The starting design was a 64-residue minibinder modelled against shikimate kinase 1 from Enterobacteriaceae.

Target sequence: MAEKRNIFLVGPMGAGKSTIGRQLAQQLNMEFYDSDQEIEKRTGADVGWVFDVEGEDGFRNREEKVINELTEKQGIVLATGGGSVKSRETRNRLSARGVVVYLETTIEKQLARTQRDKKTPAVAG

Starting binder sequence: PRFLIIVFQDGDNVWIVVIIREPDDDDDEEEELMKEMIKELVEILRLINEGRFEDLSEYIYEYN

Backbone model:
């Protein structure tokens, strides 16, 4: 079979990334991963507790490692945490290793209300 | 429409923006919106995997 591209779901918290990702994986016959859930498996604690105890820097360090490991796989659907794209290294890995799907929960009103106006989208990932 | 899907392509790099209009209402409408969006995303992603970008013309936004 031809290799399937990785599919990475990116977006703010509450955008439905895990719900959508699970359904995409099921219908595309791909394995599903969620970076927050992977952190919870590895630490034995929920991500809120990890964030509270280790701080944002500690959490982001764990998140970067988990995303790097998961994105080395092929043919997966990965739901990322809402703040993961703050990391340039994470953004670069996602764009290099798969198809990034950005989920936005609002439309023209969000674009009209951004302080940065209608600038050209950056090369992303 | 309750959602909009835009596909961007720059050489071999492909990314997708999904804009979801918030329905005002109950869980049933949100569930139906989710199913429709996922169905369309699945079709788009299959076409991308097959390299059939000509069949994505209604979604493609040329990025420069």
């Amino acid at each position: 079979m031809a290799e399937k591209r990785n599919i990475f779901l990116v977006g703010p918290m509450g955008a439905g990334k895990s719900t959508i990702g699970r359904q995409l994986a099921q219908q595309l016959n791909m394995e599903f991963y969620d970076s927050d859930q992977e952190i919870e498996k590895r630490t034995g604690a929920d991500v809120g507790w990890v964030f509270d105890v280790e701080g944002e820097d500690g959490f982001r360090n764990r998140e970067e490692k988990v995303i790097n490991e998961l994105t080395e796989k092929q043919g997966i659907v990965l739901a990322t945490g809402g703040g993961s794209v703050k990391s340039r290294e994470t953004r670069n890995r996602l764009s290099a290793r798969g198809v990034v799907v950005y989920l936005e929960t609002t439309i023209e009103k969000q674009l009209a209300r951004t302080q940065r106006d209608k600038k050209t989208p950056a090369v992303a990932g | 429409p309750r959602f909009l899907i835009i596909v961007f392509q720059d050489g071999d790099n492909v990314w997708i923006v999904v804009i979801i209009r918030e329905p005002d209402d109950d869980d049933d409408e949100e569930e139906e919106l989710m199913k429709e969006m996922i169905k369309e995303l699945v079709e788009i992603l299959r076409l991308i995997n097959e390299g059939r970008f000509e069949d994505l013309s209604e979604y493609i936004y040329e990025y420069n």

The binder's second strand ran alongside a target strand, with binder I16, V18 and I20 making backbone hydrogen bonds to target V100, Y102 and E104. Its first helix laid M34, M37, I38, V42 and L45 against a largely hydrophobic surface that included target I20, L24 and L28, while binder N49 hydrogen-bonded to the backbone of target R5.

All structures and effects on binding described here were computed, not measured. Each design was made from the best one so far, called the parent.

## Design 1: R2N, R21Y, I38T

With R2N, R21Y and I38T, the design ranked about level with the parent. Binder position 21 traded a salt bridge with target E108 for packing on T106, and the smaller threonine at 38 touched target Q23 and L24 instead of I20 and Q23. Position 2 had no lasting contact in either form. The parent was kept.

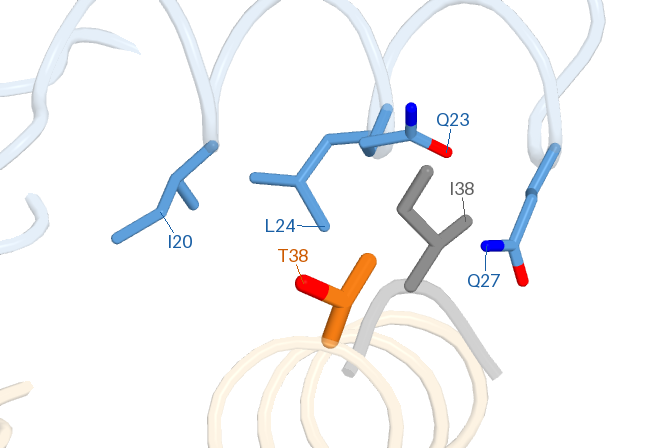
Binder I38T near target I20, Q23, L24 and Q27, with the old side chain gray, the new one orange and target residues blue. Only one of the repeated predictions is pictured each time, with dashes for its possible hydrogen bonds; the text goes by what most predictions agree on, which may be fewer bonds.

## Design 2: V17A, L41F

V17A and L41F were predicted to weaken binding greatly. Alanine gave up most of the valine's packing on target Y102. The phenylalanine reached target L24 and V101, but neighboring helix contacts rearranged, and binder L45 lost target L28. Either lost strand packing or crowding under the helix could have been responsible.

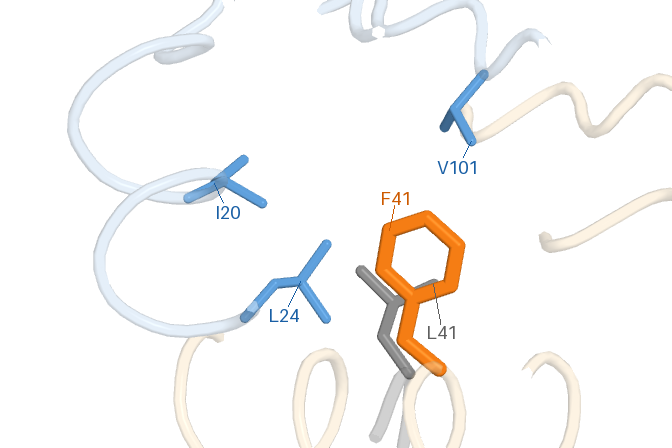
Binder L41F with target I20, L24 and V101.

## Design 3: R21V, E22D, I38N

The combination of R21V, E22D and I38N ranked worse. The salt bridge to target E108 disappeared, and binder V21 and D22 only grazed target I107. Asparagine at 38 hydrogen-bonded to target Q23 but left target I20, so a polar contact may have been a poor exchange for hydrophobic packing.

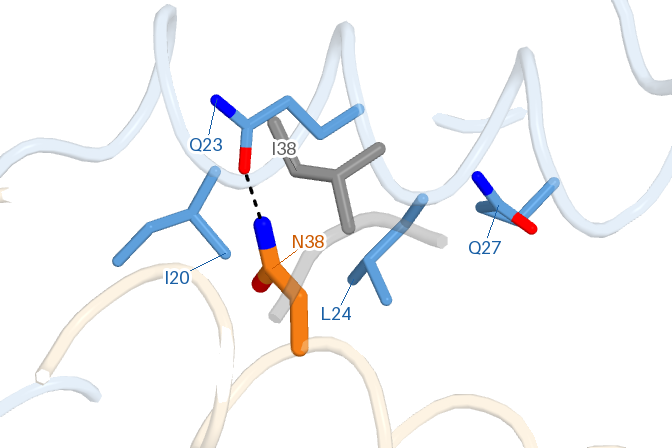
Binder I38N with target I20, Q23, L24 and Q27.

## Design 4: L45F, I48V

L45F and I48V were predicted to be harmless, but were not carried forward. The ring at binder position 45 kept target I7 and L28 and exchanged L24 for V99 and V101, suggesting room for an aromatic side chain. Valine at 48 rested on target R5, as isoleucine had.

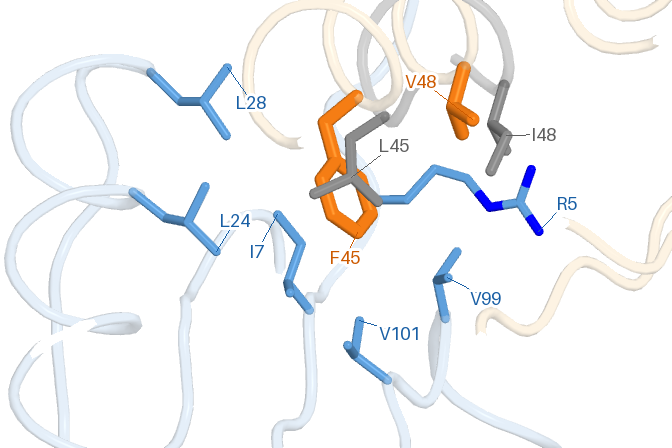
Binder L45F and I48V with target R5, I7, L24, L28, V99 and V101.

## Design 5: I20Y, R21Y, I38M

Together, I20Y, R21Y and I38M were predicted to be harmful. Binder Y20 kept the backbone bond to target E104 and added packing on T105, while M38 added target L24. However, the salt bridge from position 21 was gone, the binder shifted, and its V42 lost target L28. The new side chains may have fitted only at the expense of the overall seating.

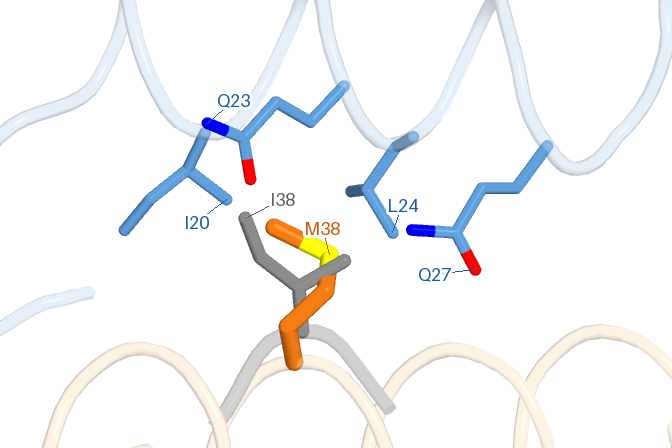
Binder I38M with target I20, Q23, L24 and Q27.

## Design 6: I20L, N49Q

I20L and N49Q left the ranking essentially unchanged, and the parent stayed. Leucine preserved the bond to target E104, which used only backbone atoms. Glutamine, one carbon longer than asparagine, retained the contacts with target K4 and the R5 backbone and added packing on R5.

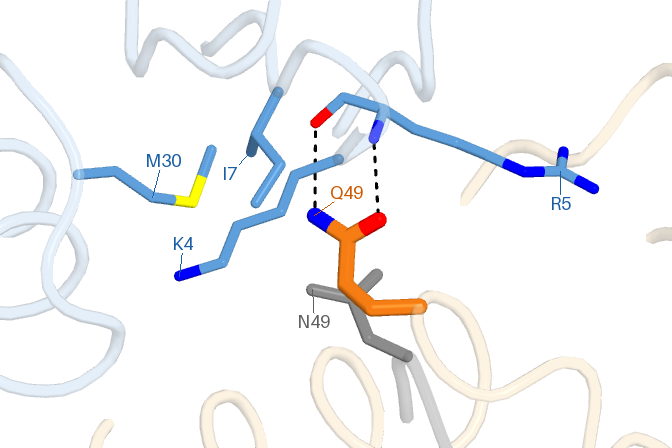
Binder N49Q with target K4, R5, I7 and M30.

## Design 7: R21K, E22D

The charge-preserving pair R21K and E22D made little predicted difference and was not retained. Neither new residue held a steady contact with the target. The salt bridge from binder R21 to target E108 therefore seemed dispensable, as is common for ion pairs exposed to water.

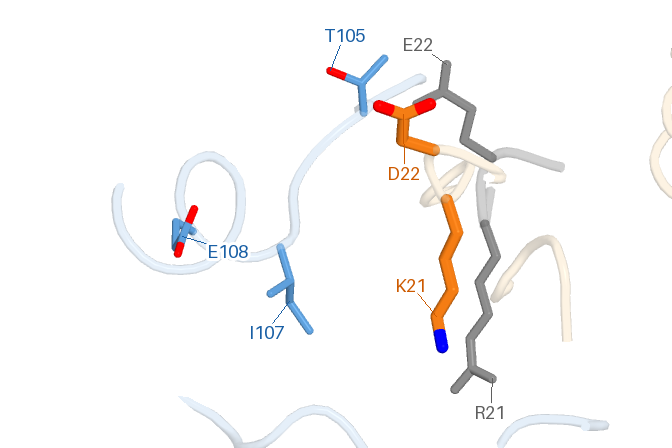
Binder R21K and E22D with target T105, I107 and E108.

## Design 8: I38H, R46M

Introducing I38H and R46M gave a design that ranked worse. Histidine contacted target Q23, L24 and Q27 but no longer target I20. Methionine at 46 could not make arginine's hydrogen bond to the target Q27 backbone and lay against target L28, which binder V42 lost. The two effects could not be separated.

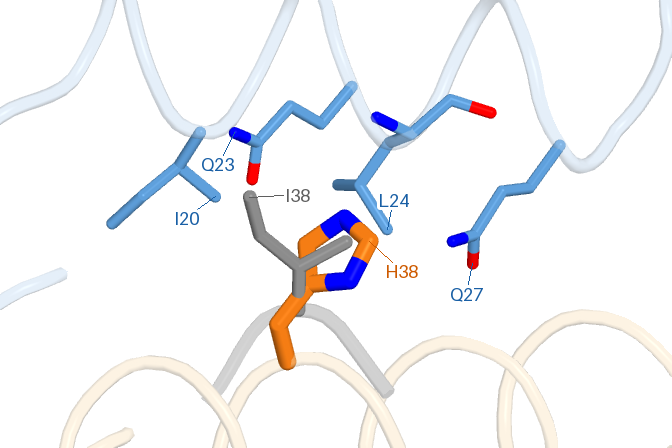
Binder I38H with target I20, Q23, L24 and Q27.

## Design 9: I16Y, I20T, V42M

The design carrying I16Y, I20T and V42M ranked far worse. The binder sat differently, and its positions 16 and 20 lost their backbone bonds to the target strand, although M42 still met target Q27 and L28. Binder I16 had packed against target V99 and V101, whereas Y16 merely brushed target R113. The tyrosine may have been too bulky for the original site, but it was not tested alone.

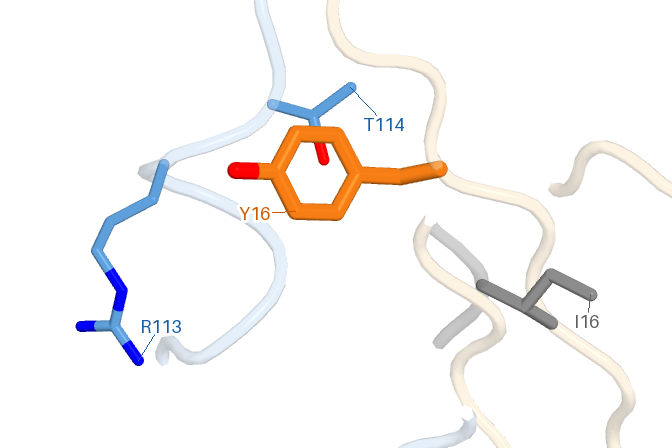
Binder I16Y near target R113 and T114, with the old binder laid onto the new pose.

## Design 10: V18A, R21K, I38Q

V18A, R21K and I38Q were predicted to weaken binding. Alanine kept the backbone bonds but lost target L103, glutamine lost target I20, and lysine lost the salt bridge. Since R21K had been tolerated in design 7, reduced hydrophobic packing at binder positions 18 and 38 was the likelier cause.

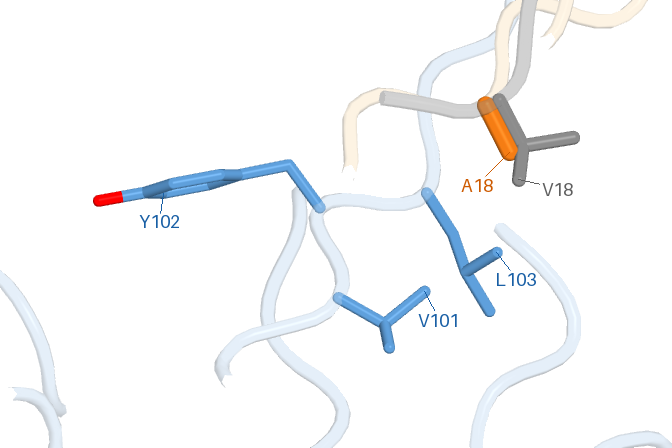
Binder V18A with target V101, Y102 and L103.

## Design 11: D12L, V17L, L41H

D12L, V17L and L41H were predicted to be very harmful. In the parent, binder V17 lay against target Y102, while D12 and L41 lightly touched target R5 and L24, respectively. The new binder could not be placed reliably, so its contacts offered no explanation. As in design 2, positions 17 and 41 had changed together.

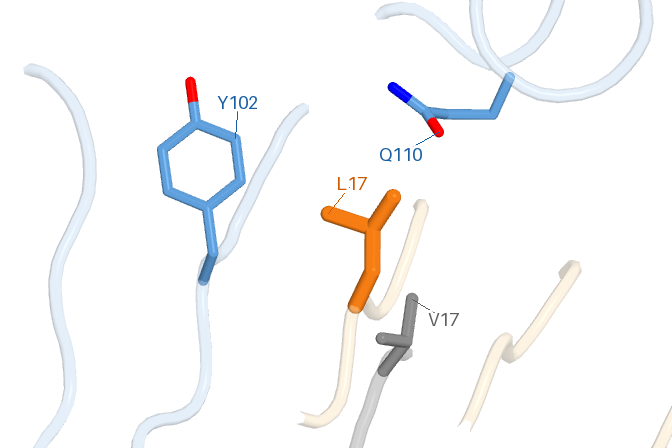
Binder V17L with target Y102 and Q110.

## Design 12: I38K, V42L

With I38K and V42L, the binder ranked worse than the parent. Lysine kept the packing on target I20 and Q23 and added a hydrogen bond to Q23, while leucine added target L24. These contacts did not explain the decline, though placing a charge beside a hydrophobic surface may have been costly.

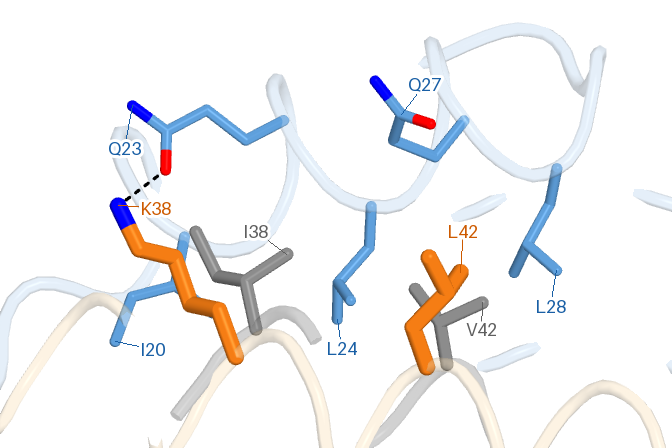
Binder I38K and V42L with target I20, Q23, L24, Q27 and L28.

## Design 13: I38L, I48N

I38L and I48N were predicted to be roughly neutral, so the parent remained. Leucine lay against target Q23 and L24, and asparagine loosened the contact with target R5. Elsewhere, binder V14 gained a backbone bond to target V100 while binder V42 lost target L28, so gains and losses may have balanced.

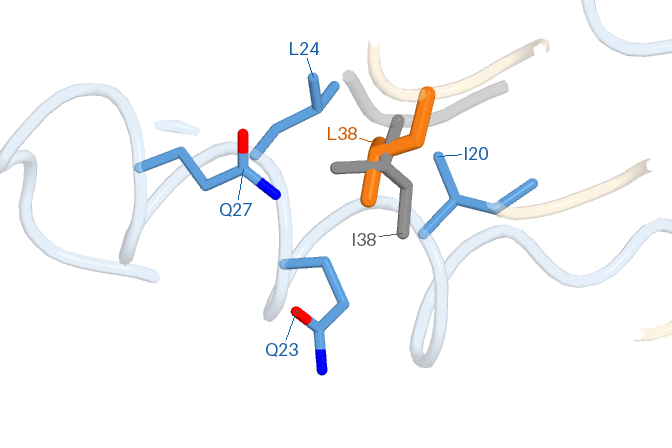
Binder I38L with target I20, Q23, L24 and Q27.

## Design 14: R21S, I38T, R46Q

R21S, I38T and R46Q ranked about the same as the parent and were not kept. Threonine again touched target Q23 and L24. Serine dropped the salt bridge, and glutamine traded the bond to the target Q27 backbone for packing on L28. Neither binder arginine appeared essential.

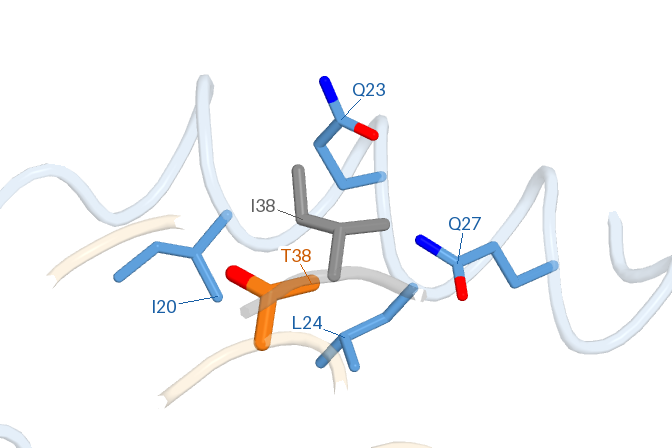
Binder I38T with target I20, Q23, L24 and Q27.

## Design 15: M37V, L45Y, N49Q

M37V, L45Y and N49Q were predicted to strengthen binding, and this design became the parent. Tyrosine offers both a ring for packing and a hydroxyl for hydrogen bonding. Here it kept target I7 and L28, exchanged L24 for R5 and M30, and bonded to the R5 backbone. Binder Q49 bonded to the backbone of target E3 as well as R5, while V37 largely withdrew from target I20.

The binder also shifted, and its V14 and W15 gained hydrogen bonds to target V100 and S95, respectively. Earlier designs containing L45F or N49Q had been neutral, which suggested a role for the hydroxyl without isolating it.

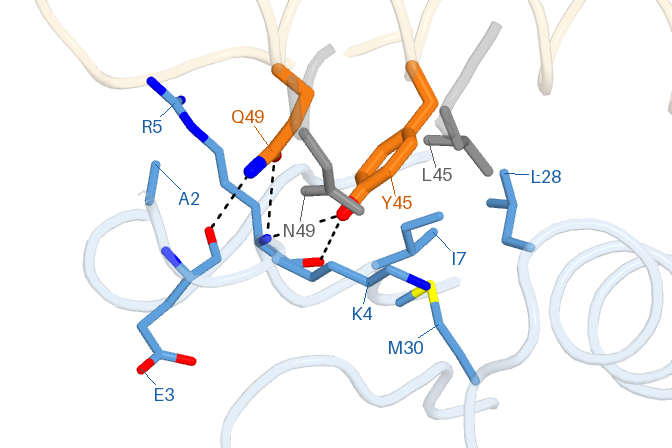
Binder L45Y and N49Q with target E3, K4, R5, I7, L28 and M30.

## Design 16: E22M, M34R

Adding E22M and M34R was predicted to be helpful, and both were carried forward. Binder E22 had only skimmed the target, whereas M22 packed against target T105 and made backbone bonds with T106 and E108, lengthening the strand pairing. Binder I19 and I20 gained contacts along the same stretch. Arginine at 34 kept target I20 and added T19, plausibly using its long hydrocarbon stem. Neither substitution was tested alone.

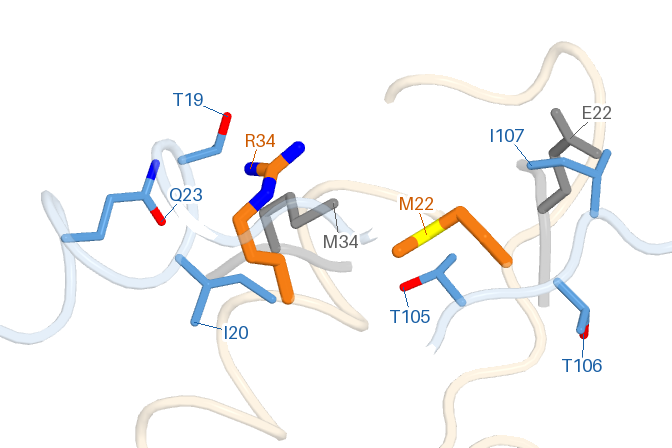
Binder E22M and M34R with target T19, I20, Q23, T105, T106 and I107.

## Design 17: M22F, Y45F, Q49L

The design with M22F, Y45F and Q49L ranked worse than its parent. Binder F22 preserved the methionine's contacts, but F45 and L49 lacked the polar groups that had bonded to the backbone of target R5 and E3. Binder W15 also lost target S95. The missing hydrogen bonds were the most plausible cause.

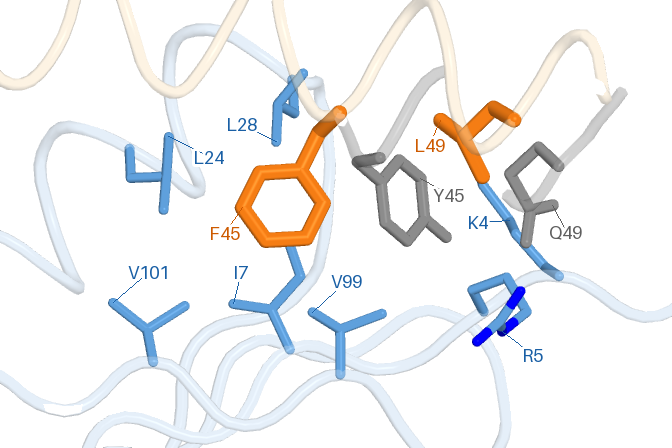
Binder Y45F and Q49L with target K4, R5, I7, L24, L28, V99 and V101.

## The final design and what the predictions favored

Design 16 was the best overall and ranked far better than the start. It carried E22M, M34R, M37V, L45Y and N49Q.

Final binder sequence: PRFLIIVFQDGDNVWIVVIIRMPDDDDDEEEELRKEVIKELVEIYRLIQEGRFEDLSEYIYEYN

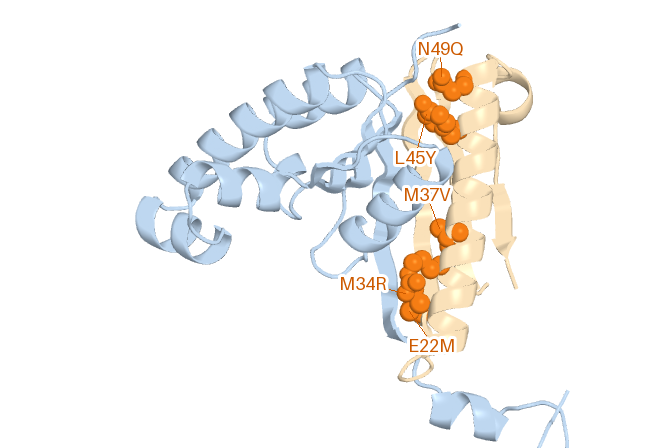
The final complex, with the target pale blue, the binder pale orange and side chains that differ from the start as orange spheres.

The predictions favored a long binder strand paired with the target backbone from V100 to E108. Binder I16, V17 and V18 supplied compact, branched hydrophobic side chains against target V99, V101, Y102 and L103. Isoleucine or leucine suited binder position 20, and a nonpolar residue at 22 accompanied the longer pairing. A salt bridge from position 21 appeared optional.

On the binder helix, the predictions favored keeping I38, L41 and V42 against the surface formed by target I20, L24 and L28, with a long side chain at 34 covering target I20. Designs with threonine or leucine at 38 held level, whereas those with asparagine, glutamine, histidine, lysine or methionine ranked worse, always alongside other substitutions. Farther along, the preferred side chains could both pack and hydrogen-bond, as binder Y45 and Q49 did around target E3 and R5.

The changes to avoid, by these predictions, were stripping the polar groups from binder positions 45 and 49, trimming the central strand to alanine, and adding bulky rings at 16, 20 or 41, although each was seen only in combination. Extra local contacts did not make up for disturbing how the strand and helix sat on the target.